# Fitting a nanobody to a DUF3253 protein

How does a binder grip a surface of small nonpolar side chains, prolines and exposed backbone, with charges scattered among them? Prolines offer rings to lean on but no backbone hydrogen to donate, and a charged group is costly to bury without a partner. This is the problem posed by our site on a DUF3253 domain-containing protein from Hoeflea.

Target sequence, possibly one domain of the protein: MTILDLLSKAGPGKSISPSDAARALAGSDERQWSRLMKPLRQVAIEMARAGEIEIRRKGKTVDPGDFRGVYRLALPGIPPADARP

Starting nanobody: QVKLQESGGGLVQPGGSLRLSCASSVPLSSINVMGWYRQAPGKQRELVAGIIRSGITYYADSVKGRFTISRDDAKNTVFLQMNSLTTEDTAVYYCNARIRESGPVRQYWGQGTQVTVSS

Co-folded model of the target and the binder:
């Protein structure tokens, strides 16, 4: 089971939190899933840099190389700003 | 640069099917994510379906179960099979490619192909 599998089940209008992803990967035991939080962040950054997911804060896509605080993961689905009518 | 050419749009009756094609000027193995988007009159462009280089596919809720995205690496082409069409599917459909280069991810768009579902 991967981050992409989890996002695919959630769908392209939806996001998941890193803790939800960690629980889905490691189960409900906080001691187990909390250990995934750091490596999960690194994987998410790498995937977002490759354009395979988006990292969002407060509903907006952020630079995966320069963000802090609470974040969510999502499938790519928002058109770029220059594509708006 | 990368050029994307959509084809296969047209006029179809409700309940009908269409298959859209998106030909890429570069190998699909060099593209991280391919996607289909659509824009109906008076609405914002929305994602319809995506396929990641790994083979994982994903769909908007409104089309799940009716549309299928697929690819043929030998033909450098991504497809959107659209079944059980309704008037709500009428839109211009755009192909999109997301590519990681040495810097940031870049997006490329096709010119669009019109799909009209009408009696």

Every structure and outcome here is a computed prediction, and none comes from an experiment. Numbering runs sequentially along each chain, not by an antibody scheme.

The nanobody's CDR1 starts against target A50 and E52, its CDR2 against L4, P12, E52, L75 and P76, and its CDR3 against R49 to G51, E54 and P76. Each variant mutates the nanobody and is compared with the parent sequence, the best design up to that point.

## 1. Q107→Y

Problem: Is Q107→Y, in CDR3, predicted to make a better binder?

Solution: Yes, a far better one, and it joins the parent sequence. Glutamine only grazes target P80, whereas tyrosine rests against both P79 and P80. Aromatic faces suit proline rings, which probably explains the gain. Binder N32 also acquires a hydrogen bond to target E52.

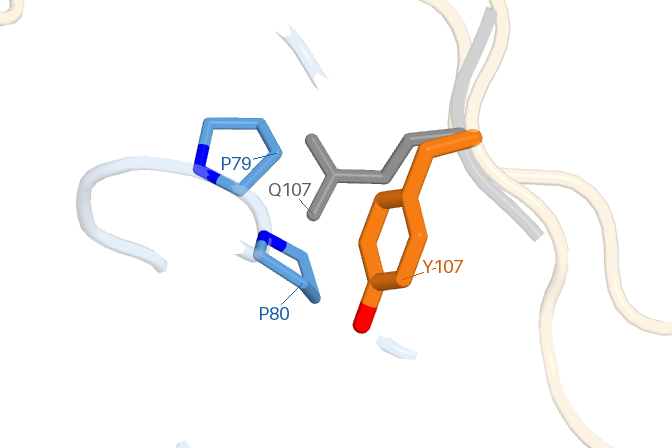
Q107→Y beside target P79 and P80, with the old side chain gray, the new one orange and target residues blue. Here and below, any dashes link polar atoms that lie close in one sampled model; the text counts only contacts that most of the models share.

## 2. Y58→F

Problem: What should we expect Y58→F, in CDR2, to do to binding?

Solution: Weaken it greatly, the prediction says. Both rings lie against target L75 and P76, so packing does not explain the loss. The missing hydroxyl may matter: Y58 hydrogen-bonds to the target P76 backbone in the starting design, although that bond is not evident in this parent.

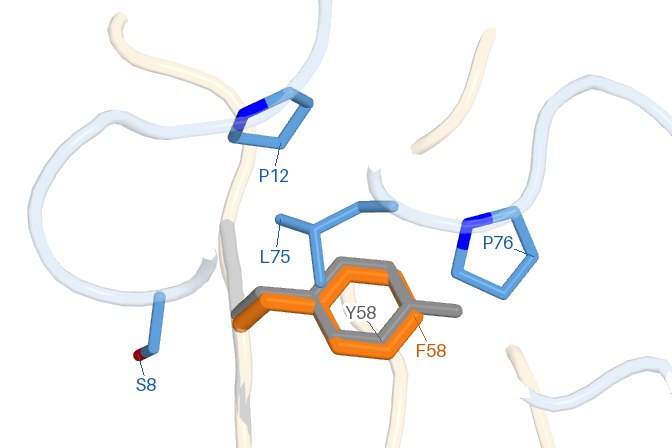
Y58→F with target S8, P12, L75 and P76.

## 3. R98→I

Problem: Does R98→I, in CDR3, strengthen predicted binding?

Solution: No, it stays about the same, and we keep R98. Arginine touches target P76 and hydrogen-bonds to the G77 backbone. Isoleucine gives these up for contact with P79, perhaps an even trade.

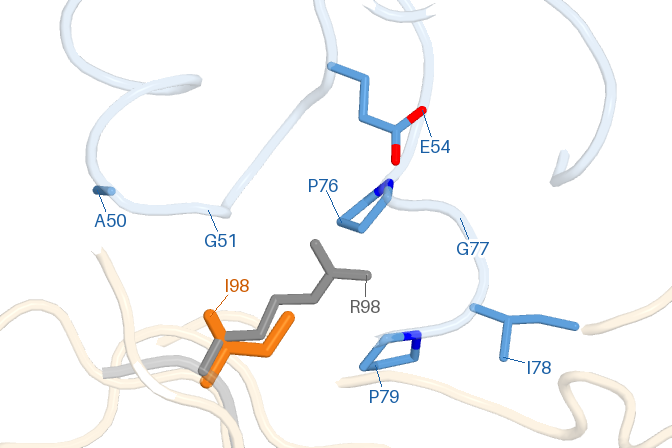
R98→I near target P76, G77 and P79.

## 4. R98→H

Problem: If built, would the CDR3 variant R98→H be expected to beat the parent sequence?

Solution: Probably not; they would be even, so R98 stays. Histidine touches target P76 and P79, and bonds to the backbone of G51 instead of G77. Arginine's charge seems dispensable here.

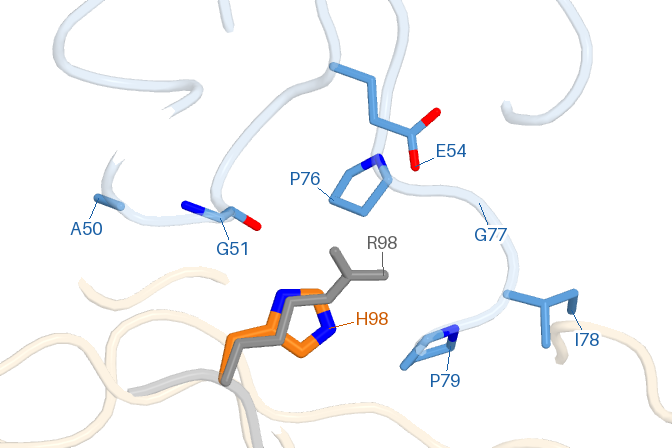
R98→H near target G51, P76, G77 and P79.

## 5. R53→Y

Problem: Does R53→Y, in CDR2, give a better binder in the model?

Solution: No, a poorer one. Arginine merely brushes target E52, while tyrosine lies against it. The added contact does not help, possibly because a positive charge near this glutamate is worth more.

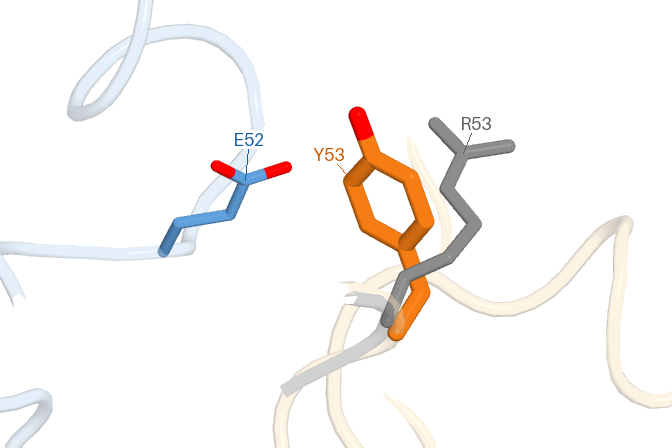
R53→Y beside target E52.

## 6. Y58→E

Problem: What effect on binding do you expect from Y58→E in CDR2?

Solution: A large predicted weakening. Tyrosine covers target L75 and P76, but with glutamate no reliable binding arrangement emerges. A carboxylate is probably a poor match for this nonpolar patch.

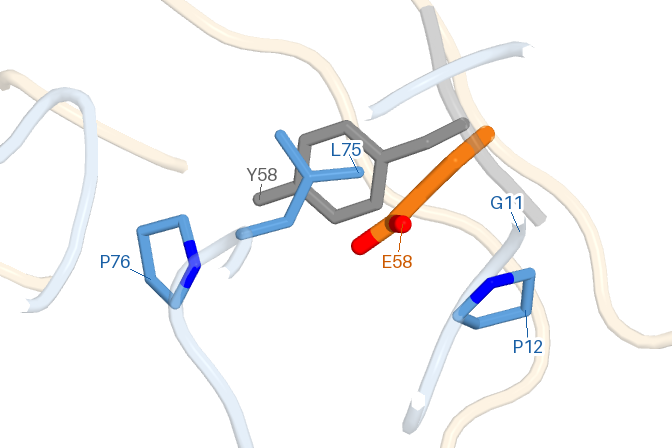
Y58→E with target P12, L75 and P76.

## 7. I52→V + V105→D + Y107→L

Problem: Does I52→V + V105→D + Y107→L, spanning CDR2 and CDR3, strengthen modelled binding?

Solution: No, it becomes much weaker. In the parent, I52 meets target L4 and E52, V105 meets A50, and Y107 meets P79 and P80. The variant has no dependable placement. It shortens a side chain, adds a charge and removes a ring all at once, so we cannot assign blame.

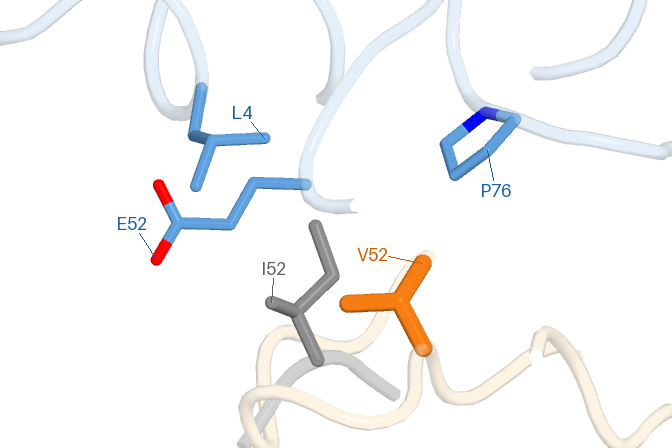
I52→V, one of this variant's mutations, near target L4, E52 and P76.

## 8. N96→Y

Problem: Would N96→Y, in CDR3, be predicted to outdo the parent sequence?

Solution: No, it would fall far short. Tyrosine does reach target P79, which asparagine only skims. However, binder V33 loses target E52, Y37 loses I78, and R98 loses its bond to G77. Despite new contacts elsewhere, the bulky ring appears to unsettle its neighbours.

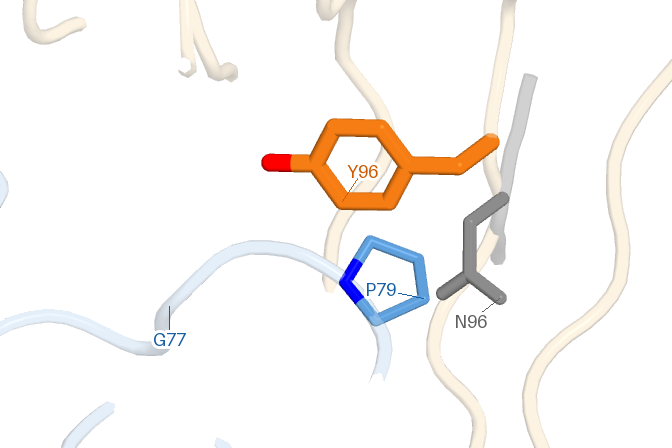
N96→Y beside target G77 and P79.

## 9. I52→R

Problem: Is the CDR2 variant I52→R a better binder, as computed?

Solution: No, a far poorer one. Isoleucine sits against target L4 and E52, and with arginine the model finds no convincing complex. Pairing with E52 looks tempting, but burying a charge beside L4 may cost too much.

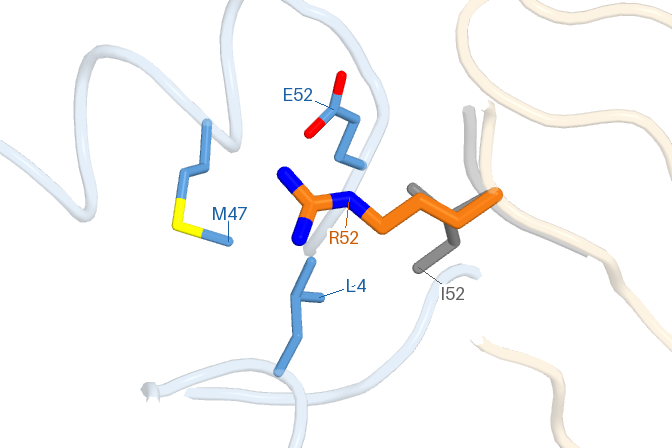
I52→R near target L4, M47 and E52, with the variant laid onto the parent's pose.

## 10. P104→R

Problem: What would you expect P104→R, in CDR3, to do?

Solution: It strengthens predicted binding, and we carry it forward. Neither residue keeps steady contact with the target, so the effect is presumably indirect. Binder R100 gains a salt bridge to target E46 while V105 leaves A50, suggesting that replacing the rigid proline lets the loop resettle.

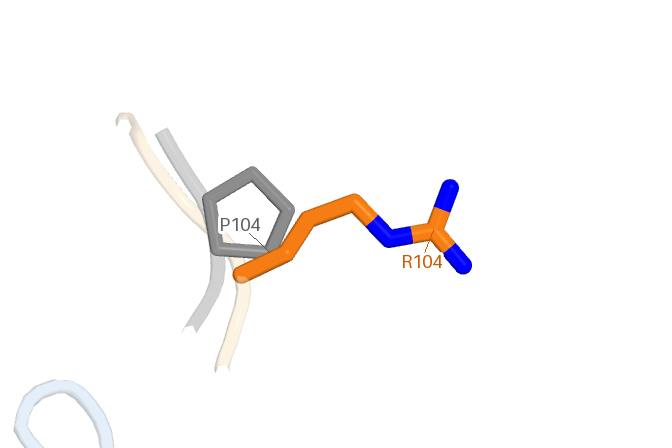
P104→R, with no target residue close enough to be drawn.

## 11. I52→W

Problem: Does I52→W, in CDR2, strengthen predicted binding?

Solution: No, it weakens it greatly. Tryptophan lands on target L75 and P76 instead of L4 and E52. Binder V33, Y37 and L47 lose their respective contacts with target P76, G77 and P12. In this parent, the large ring seems to force a different seating.

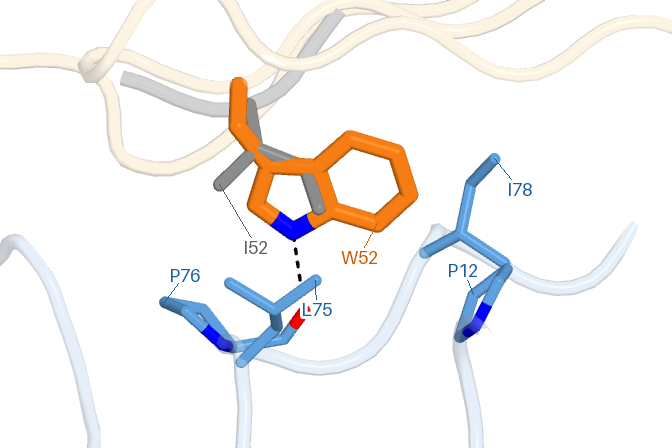
I52→W near target P12, L75, P76 and I78, with the old binder laid onto the new pose.

## 12. Y107→P

Problem: If built, would the CDR3 variant Y107→P beat the parent sequence?

Solution: It is predicted to fall far short. Proline retains target P79 but not P80, and binder N32 loses its hold on target A50 and E52. Shorter reach and a constrained backbone may both contribute.

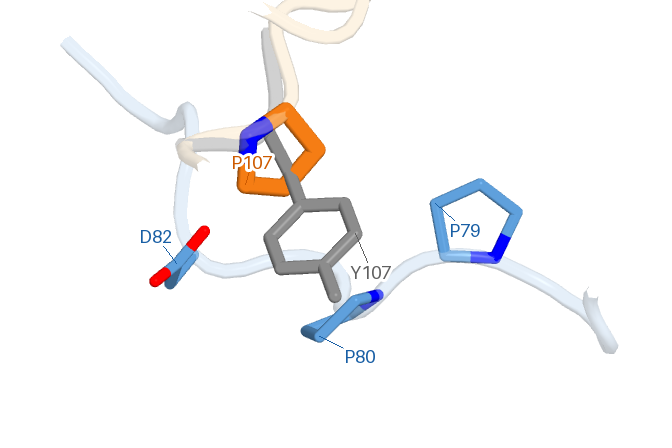
Y107→P beside target P79, P80 and D82.

## 13. V33→L + S54→Q + T57→S

Problem: Is V33→L + S54→Q + T57→S, across CDR1 and CDR2, a better predicted binder?

Solution: No, a much poorer one. V33 nestles against target E52 and P76, while leucine only grazes G51 and P76. Position 54 swaps a faint touch on target L4 for one on E52, and position 57 loses its backbone hydrogen bond to target S8. Both loops seem to loosen, but no single mutation can be blamed.

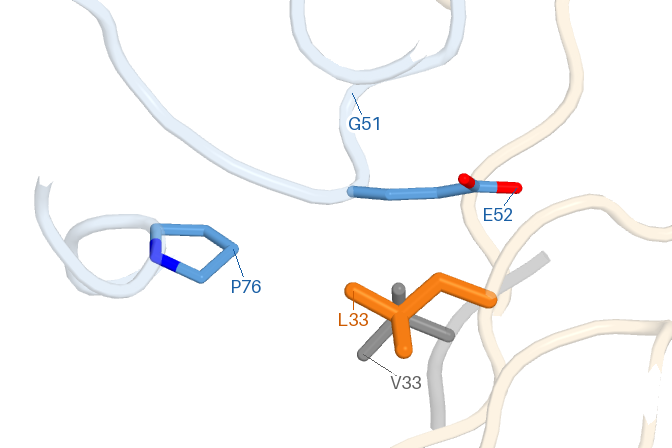
V33→L, one of this variant's mutations, near target G51, E52 and P76.

## 14. V33→H

Problem: What is V33→H, in CDR1, expected to do to binding?

Solution: Probably nothing, so V33 stays. Histidine keeps target P76 but loses E52, which forms a salt bridge with binder R53. Binder Y58 gains a bond to the target P76 backbone as T57 loses its bond to S8. These changes may cancel.

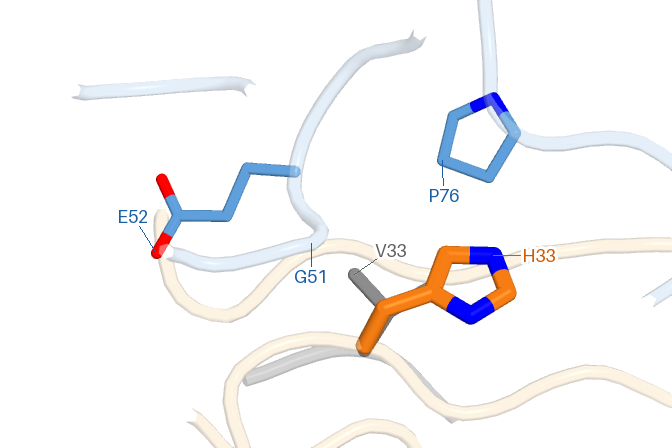
V33→H near target G51, E52 and P76.

## 15. R53→Y

Problem: With R104 now in the parent sequence, does R53→Y in CDR2 strengthen modelled binding?

Solution: No, it weakens it again. Arginine's light touch on target E52 gives way to no steady contact, and binder N32 loses its hydrogen bond to E52. Tyrosine thus fares worse whether or not it touches the glutamate, consistent with a role for the charge.

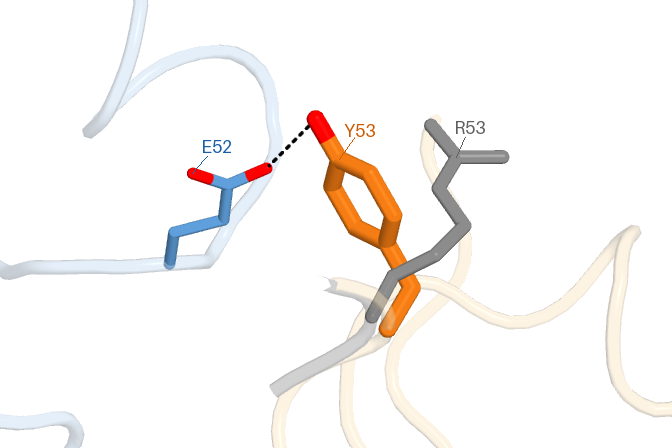
R53→Y in the R104 background, with target E52.

## 16. R100→H

Problem: Would R100→H, in CDR3, be expected to beat the parent sequence?

Solution: Probably not; it would fall short. Both residues lean on target R49 and A50, but histidine, shorter and mostly neutral, lacks the salt bridge to E46. Binder R98 also loses a salt bridge to target E54. Lost charge pairing is the likely cost.

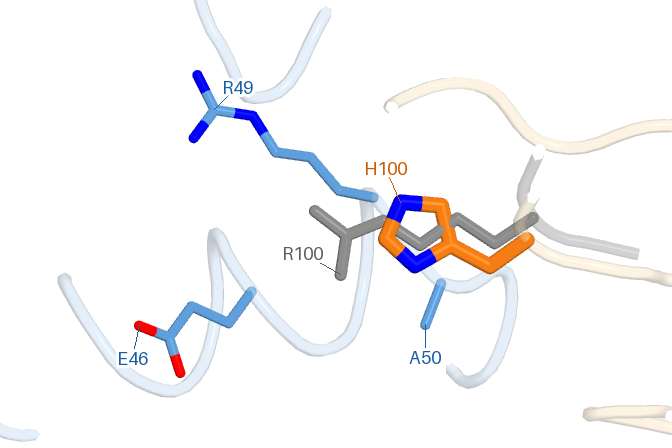
R100→H with target E46, R49 and A50.

## 17. N32→H + I52→W + T57→S

Problem: Is N32→H + I52→W + T57→S, across CDR1 and CDR2, predicted to be a better binder?

Solution: Yes, and all three mutations enter the parent sequence. H32 preserves asparagine's contacts with target A50 and E52, hydrogen bond included, and S57 preserves the backbone bond to target S8. W52 keeps isoleucine's contacts with target L4 and E52, adds L75, and hydrogen-bonds to the E52 backbone.

Recall that I52→W alone fares far worse. Its companions may let the ring settle differently, but we cannot tell which one matters. The credit belongs to the combination.

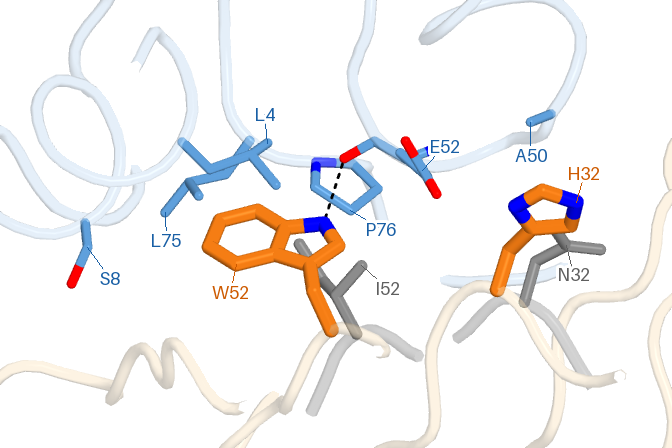
I52→W and N32→H with target L4, S8, A50, E52, L75 and P76.

## 18. Y59→F + R98→K + Y107→Q

Problem: What should Y59→F + R98→K + Y107→Q, in CDR2 and CDR3, do to binding?

Solution: Weaken it sharply, by prediction. In the parent, Y59 grazes target P12, R98 engages P76, G77 and P79, and Y107 covers P79 and P80. The variant cannot be placed with confidence. Undoing the helpful Q107→Y is a natural suspect, though it is not isolated here.

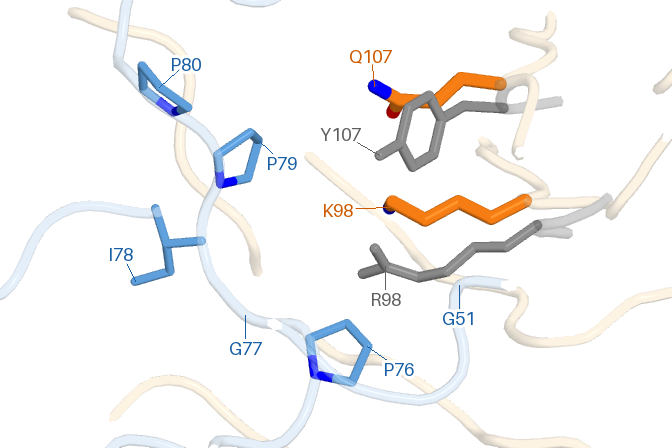
R98→K and Y107→Q with target G51 and P76 to P80.

## 19. Y107→V

Problem: Does Y107→V, in CDR3, strengthen computed binding?

Solution: No, it gets weaker. Valine touches target P79 and A83 but gives up P80, and binder N96 loses target P79. A small nonpolar group apparently cannot replace a ring spanning both prolines.

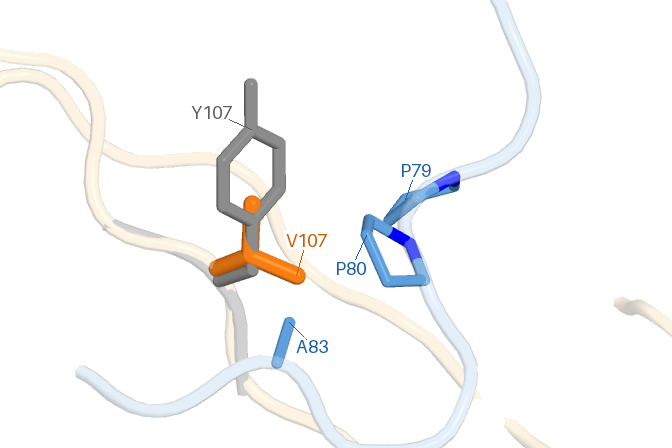
Y107→V beside target P79, P80 and A83.

## What this target wants

The best design is variant 17, carrying N32→H + I52→W + T57→S + P104→R + Q107→Y. It is predicted to bind far better than the start, with a confidently modelled interface.

Final sequence: QVKLQESGGGLVQPGGSLRLSCASSVPLSSIHVMGWYRQAPGKQRELVAGIWRSGISYYADSVKGRFTISRDDAKNTVFLQMNSLTTEDTAVYYCNARIRESGRVRYYWGQGTQVTVSS

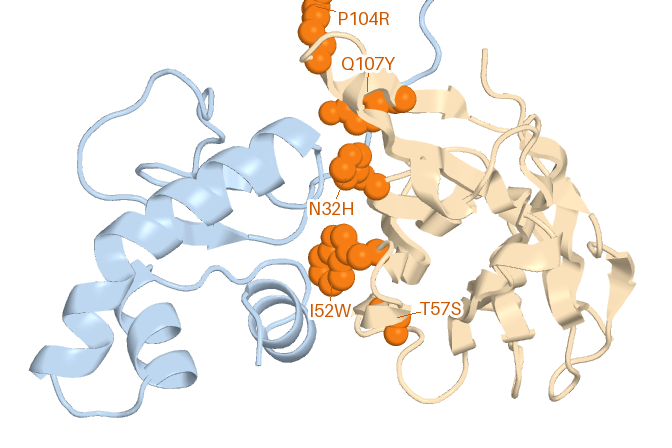
The final complex, with the target pale blue, the binder pale orange and side chains that differ from the start as orange spheres.

The predictions favor aromatic cover for the target's proline-rich loop: binder Y107 over P79 and P80, and Y58, with its hydroxyl, over L75 and P76. Framework Y37 and W109 add to that cover. Beside target L4 and E52, they favor isoleucine at binder position 52, or better, tryptophan when accompanied by H32 and S57.

They also favor arginine at binder position 100, reaching target E46, at 53 near target E52, and in place of proline at 104. Position 98 tolerates isoleucine or histidine, and position 33 tolerates histidine.

They argue against arginine at 52, glutamate or phenylalanine at 58, a bulky tyrosine at 96, and smaller side chains at 107. An added contact appears to pay only when the surrounding interface can accommodate it.